# Shaping a nanobody against L-threonine ammonia-lyase

The target was L-threonine ammonia-lyase from Pseudomonadota, an enzyme that deaminates threonine; the sequence used may represent a single domain. The binding site comprised an alanine-rich helix, the loop preceding it and a neighbouring β-strand.

Target sequence: MVRSGRLARIKVSARDVPGVLAQITATVAAAGANIDEVHHQRAFTLLAAQNVEIELVLQTRGKEHVQQVIEQLRAAGMEAELM

Starting nanobody: QVQLVESGGGLVQAGGSLRLSCAASGLTSSIVDMAWFRRAPGKEREFVAAIDWRDGGAYYADSVKGRFTISRDHAKNTVSLQMNSLRPEDTAVYYCAAFEYSPLGSGGSYRLSEYWGQGTRVTVSA

Nothing was measured: all structures and outcomes described here were computed predictions. Numbering is sequential along each chain, with no antibody scheme applied, and residues belong to the binder unless marked as the target's.

Initially, CDR1, CDR2 and framework residues covered the helix, while CDR3 formed backbone hydrogen bonds with target strand residues D36, V38 and H40. Each variant was built from and compared with the best design so far, called the template.

## Variant 1: L112Q and E114R

L112Q and E114R, both within CDR3, were predicted to favor binding strongly. Q112 retained leucine's packing against target I35 and its backbone hydrogen bond with target D36. Whereas E114 had only grazed the surface, R114 rested against target N34 and hydrogen-bonded to it and to the backbone of target I35.

Arginine supplies hydrogen-bond donors that glutamate lacks, a plausible advantage here, although neither substitution was tested alone. This variant became the template.

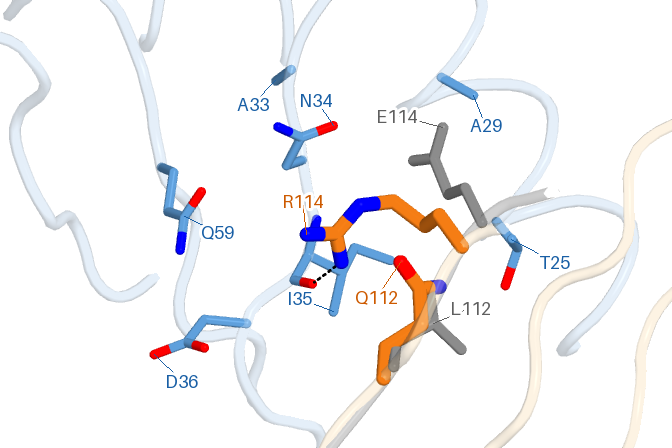
L112Q and E114R near target N34, I35 and D36, with old side chains gray, new ones orange and target residues blue. Throughout, dashed lines are the polar contacts of just the one model drawn; the discussion ignores those that don't recur across predictions.

## Variant 2: A50G

A50G in CDR2 greatly weakened predicted binding. A50 had lain just within reach of target A22 and A26, and with glycine the binder could not be placed reliably. Such marginal contacts hardly explained the loss; the methyl group may instead have supported the nanobody's own structure. The template was kept.

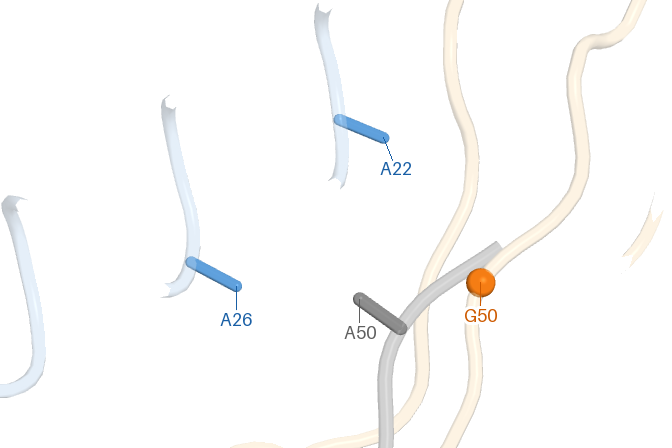
A50G beside target A22 and A26.

## Variant 3: D33R, S109V and R114K

Modelled binding after D33R, S109V and R114K was far worse than that of the template, which was retained. In the template, CDR1 residue D33 touched target L21 and A22 and hydrogen-bonded to target T25, while S109 bonded to target H39 and R114 to target N34 and I35.

The variant had no dependable binding geometry. Arginine might have crowded the helix, valine lacks serine's hydroxyl, and lysine offers fewer donors than arginine, but these effects could not be separated.

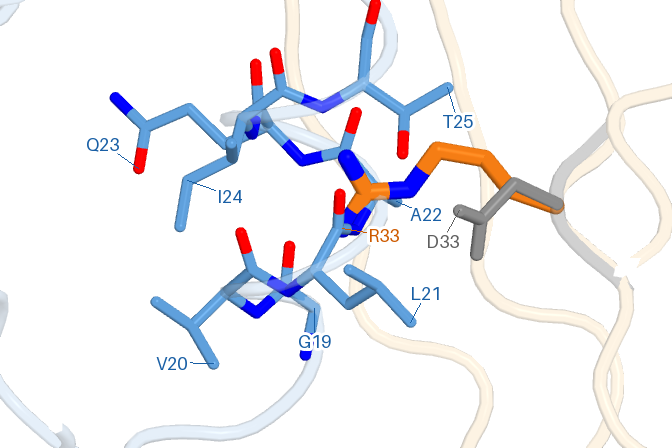
D33R superimposed on the template's pose, near target L21, A22 and T25.

## Variant 4: D55G

The D55G complex was predicted to hold together less tightly than the template's. In CDR2, D55 had leaned on target P18 and hydrogen-bonded to the backbone of target G19. Glycine made no lasting contact, and the bond between D33 and target T25 also disappeared. Aspartate probably helped steady this end of the interface, and it was kept.

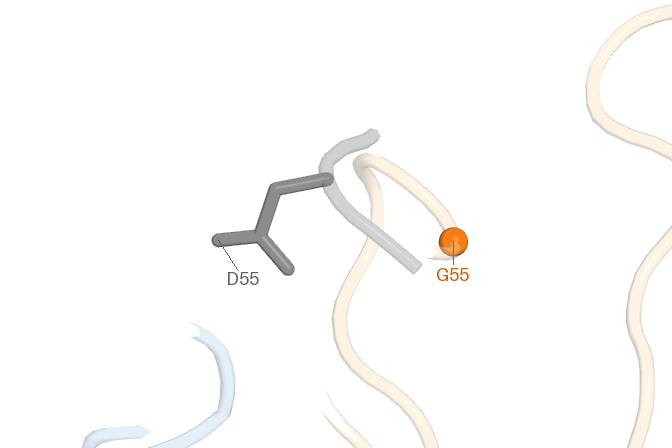
D55G with the old binder laid onto the new pose, and no target residue near enough to draw.

## Variant 5: D55Y

D55Y, at the same CDR2 position, was computed to disfavor binding strongly and was discarded. No convincing complex emerged. A bulky aromatic ring may have fitted poorly against target P18 and G19, where the compact carboxylate had accepted a backbone hydrogen bond.

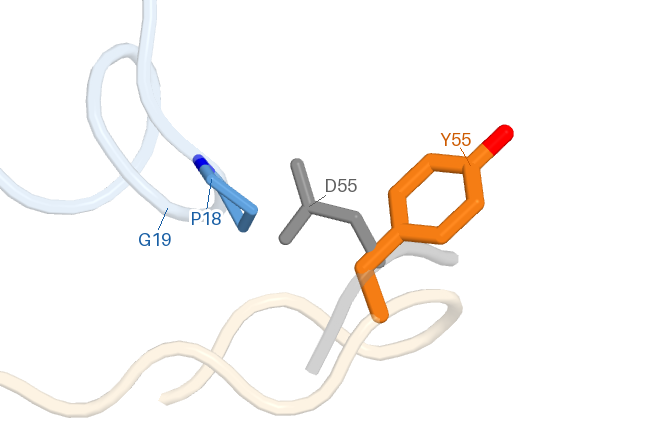
D55Y beside target P18 and G19.

## Variant 6: G57D

G57D in CDR2 sharply weakened modelled binding. G57 had only skimmed target P18 and G19. The new aspartate pressed against that proline, but D55 lost its hold on the loop, and D33 lost its hydrogen bond to target T25. Added bulk, or repulsion between neighbouring carboxylates, may have displaced D55. Glycine stayed.

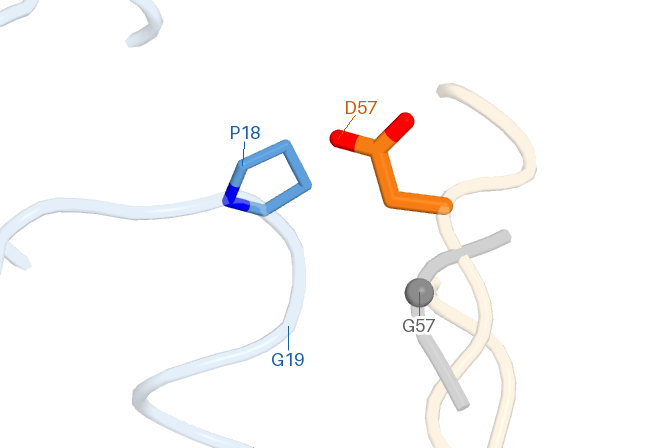
G57D beside target P18 and G19.

## Variant 7: D33W, G57D and G108N

Predicted binding after D33W, G57D and G108N was far poorer than the template's, and the variant was dropped. D33 had contacted the helix, G57 had bordered the target loop, and G108 in CDR3 had paired with the backbone of target H40.

No reliable arrangement was found. G57D had already been damaging alone and could have sufficed, leaving the effects of tryptophan and asparagine uncertain.

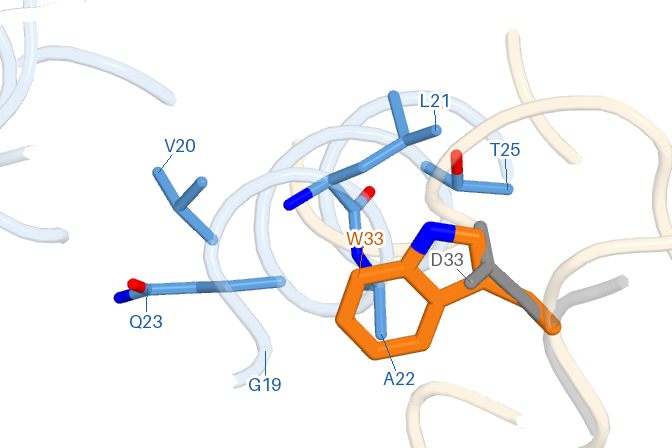
D33W superimposed on the template's pose, near target L21, A22 and T25.

## Variant 8: G57K, Y59T and G108Y

The complex carrying G57K, Y59T and G108Y was predicted to be much less tight than the template's. Its geometry was unresolved. Threonine removed the CDR2 ring that had rested on target Q23, while large side chains replaced flexible glycines near target P18 and H40. Any of these could have contributed, and none was retained.

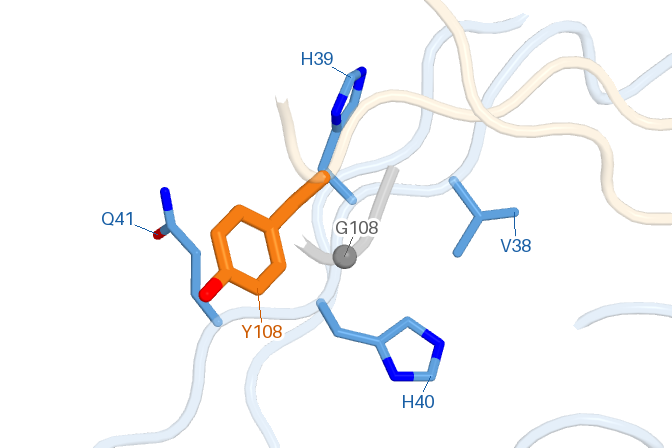
G108Y superimposed on the template's pose, near target H39, H40 and Q41.

## Variant 9: Q112N

Q112N within CDR3 strongly disfavored binding in the prediction. Q112 had packed against target I35 and paired with the backbone of target D36, but the variant found no clear placement. Asparagine holds the same amide closer to the main chain, where it may have disturbed strand pairing. The template stood.

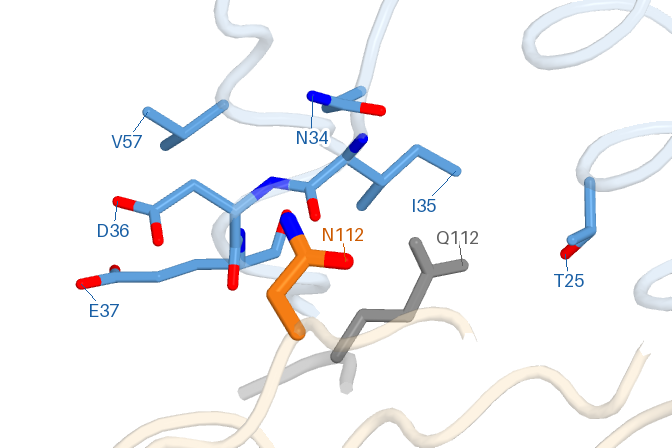
Q112N superimposed on the template's pose, near target I35 and D36.

## Variant 10: Y101F and Q112L

Y101F and Q112L, both in CDR3, severely weakened computed binding and were set aside. No trustworthy pose remained. Y101 had packed against target L21 and V38 and hydrogen-bonded to target T25, a bond phenylalanine's side chain cannot make.

Because L112 had allowed strand pairing in the starting design, the missing hydroxyl was a reasonable suspect, though it was not isolated.

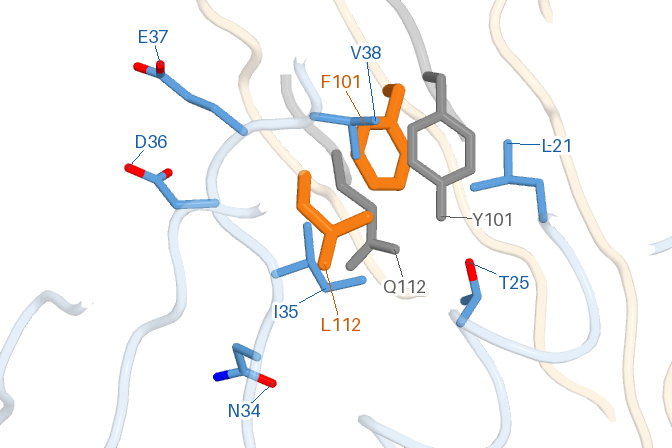
Y101F and Q112L superimposed on the template's pose, near target L21, T25, I35 and V38.

## Variant 11: D33L, G108M and Q112S

Binding after D33L, G108M and Q112S was predicted to be better than that of the template. L33 gave up aspartate's hydrogen bond but nestled against target A22, T25 and A26. M108 preserved the backbone bond with target H40 and added packing against target H40 and R42. S112 maintained strand pairing and gained a hydrogen bond to the backbone of target I35.

Leucine plausibly suited the alanine-rich surface, and methionine offered packing unavailable to glycine, but their individual contributions were unknown. All three substitutions entered the template.

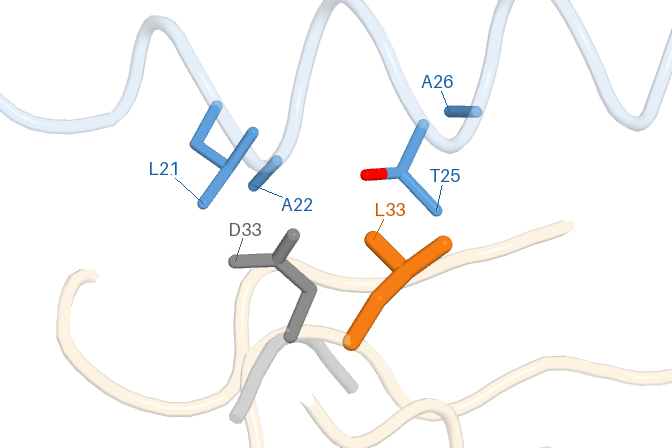
D33L beside target L21, A22, T25 and A26.

## Variant 12: S112L and R114E

The S112L and R114E variant was expected to bind less tightly than the new template. Leucine kept the backbone pairing with target D36 but lost serine's bond to target I35. Glutamate merely brushed target M1 and N34, giving up arginine's packing on the latter. This looser grip on the strand probably explained the decline, and the template was unchanged.

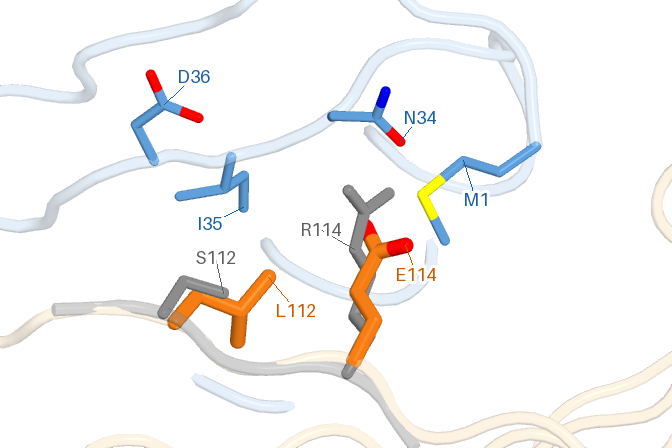
S112L and R114E near target M1, N34, I35 and D36.

## Variant 13: S112Q

S112Q within CDR3 was predicted to favor binding. Glutamine gave up serine's hydrogen bond to target I35, yet still packed against that residue and paired with the backbone of target D36. Next door, R111 gained a salt bridge with target E37.

The benefit may therefore have been indirect, through the positioning of CDR3. It also suggested that variant 11 had improved despite its serine. This design became the template.

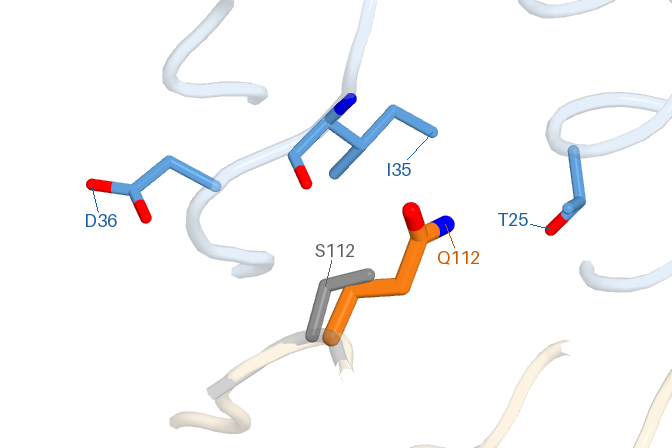
S112Q near target T25, I35 and D36.

## Variant 14: V32I, Y110N and R114N

V32I, Y110N and R114N together weakened predicted binding and were not adopted. In CDR1, I32 touched target L21 and A22 as valine had, and N110 preserved the backbone bond with target V38. N114, however, scarcely reached target N34 and lost arginine's bond to target I35, while L33 slipped off target A22. Shorter reach at position 114 was one plausible cause.

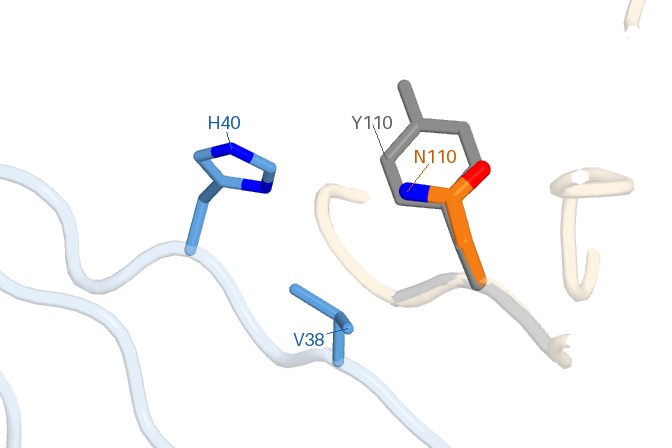
Y110N beside target V38 and H40.

## Variant 15: V32M, Y59Q and L104K

Computed binding after V32M, Y59Q and L104K was worse than that of the template, which was kept. M32 retained valine's contacts. Q59 still met target Q23 but lost tyrosine's contact with target A26.

In CDR3, K104 packed against target E37 as leucine had and added a salt bridge, but R111 lost its own bridge to that glutamate. The new charge thus seemed only to exchange one ion pair for another.

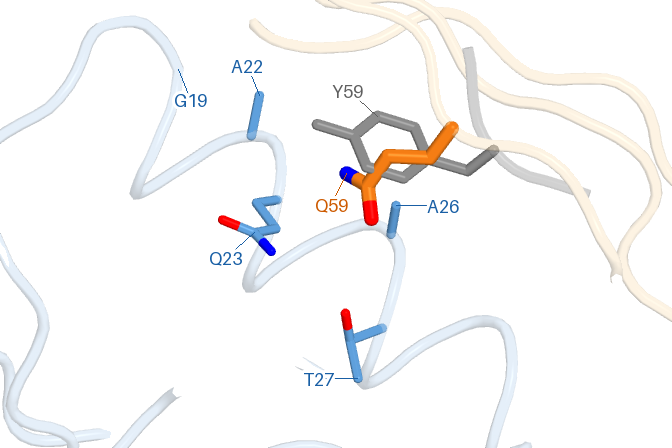
Y59Q near target A22, Q23 and A26.

## Variant 16: Y59F, F99P and L104I

The complex with Y59F, F99P and L104I was modelled as far less tight than the template's, and the variant was rejected. The original residues had contacted target Q23 and A26, target T25 and target E37, respectively; their replacements could not be located with confidence. Proline, which removed a ring and constrained the backbone at the base of CDR3, seemed the likeliest cause, although it was not tested alone.

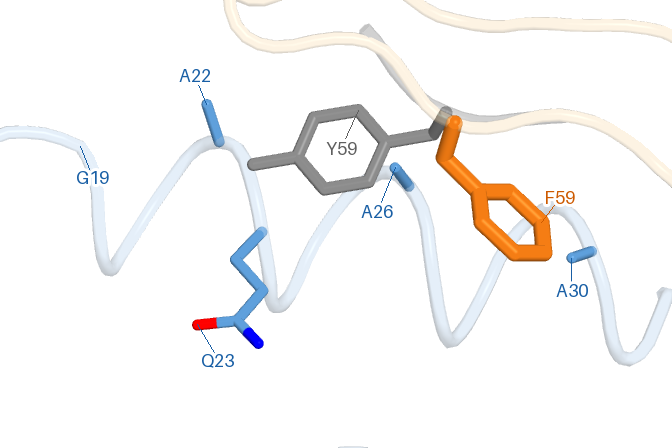
Y59F superimposed on the template's pose, near target Q23 and A26.

## Variant 17: Q112R

Q112R within CDR3 was predicted to disfavor binding heavily. Arginine still packed against target I35 and gained a bond to its backbone, but the pairing with target D36 vanished. L104 and R111 also lost contact with target E37. A long cation between R111 and R114 may have pushed the loop out of alignment. Glutamine was retained.

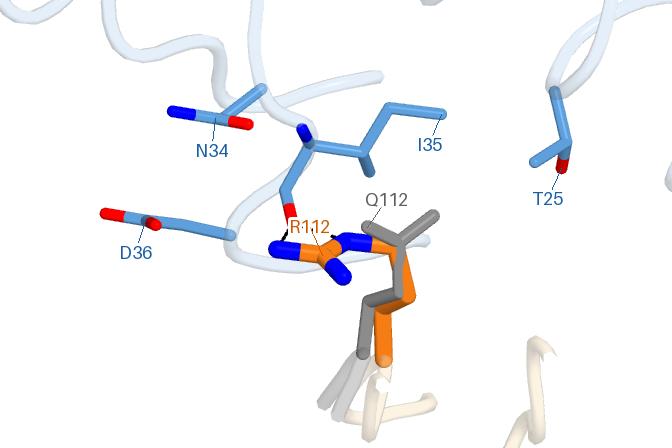
Q112R near target T25, N34, I35 and D36.

## The final design and the target's preferences

Variant 13 was the best design, with predicted binding far better than that of the start. It carried D33L, G108M, L112Q and E114R.

Final sequence: QVQLVESGGGLVQAGGSLRLSCAASGLTSSIVLMAWFRRAPGKEREFVAAIDWRDGGAYYADSVKGRFTISRDHAKNTVSLQMNSLRPEDTAVYYCAAFEYSPLGSGMSYRQSRYWGQGTRVTVSA

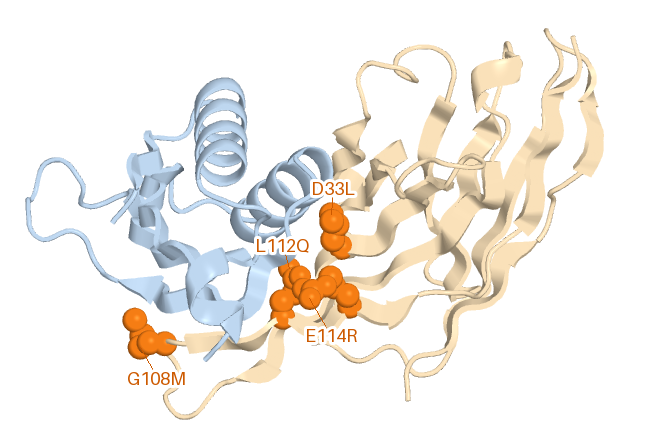
The final complex, with the target pale blue, the binder pale orange and side chains that differ from the start as orange spheres.

Along the strand, the predictions favored backbone pairing of binder positions 108, 110 and 112 with target H40, V38 and D36. Glutamine was the preferred residue tested at 112. The best design supported it with a long hydrogen-bond donor, R114, at target N34 and I35, and a cation, R111, beside nonpolar L104 at target E37. The small hydroxyl of S109 served target H39, and flexible M108 covered target H40.

On the helix, the predictions favored nonpolar or aromatic side chains at 32, 33, 47, 59, 99 and 101, with Y101 also hydrogen-bonding to target T25, although this evidence came from contacts and combined substitutions. Single substitutions supported keeping A50, D55 and G57, even though none was among the final contacts.

The predictions argued against glycine at 50 or 55, tyrosine at 55, aspartate at 57, and asparagine or arginine at 112. They also cautioned against judging a substitution by its new contacts without checking those lost by its neighbours.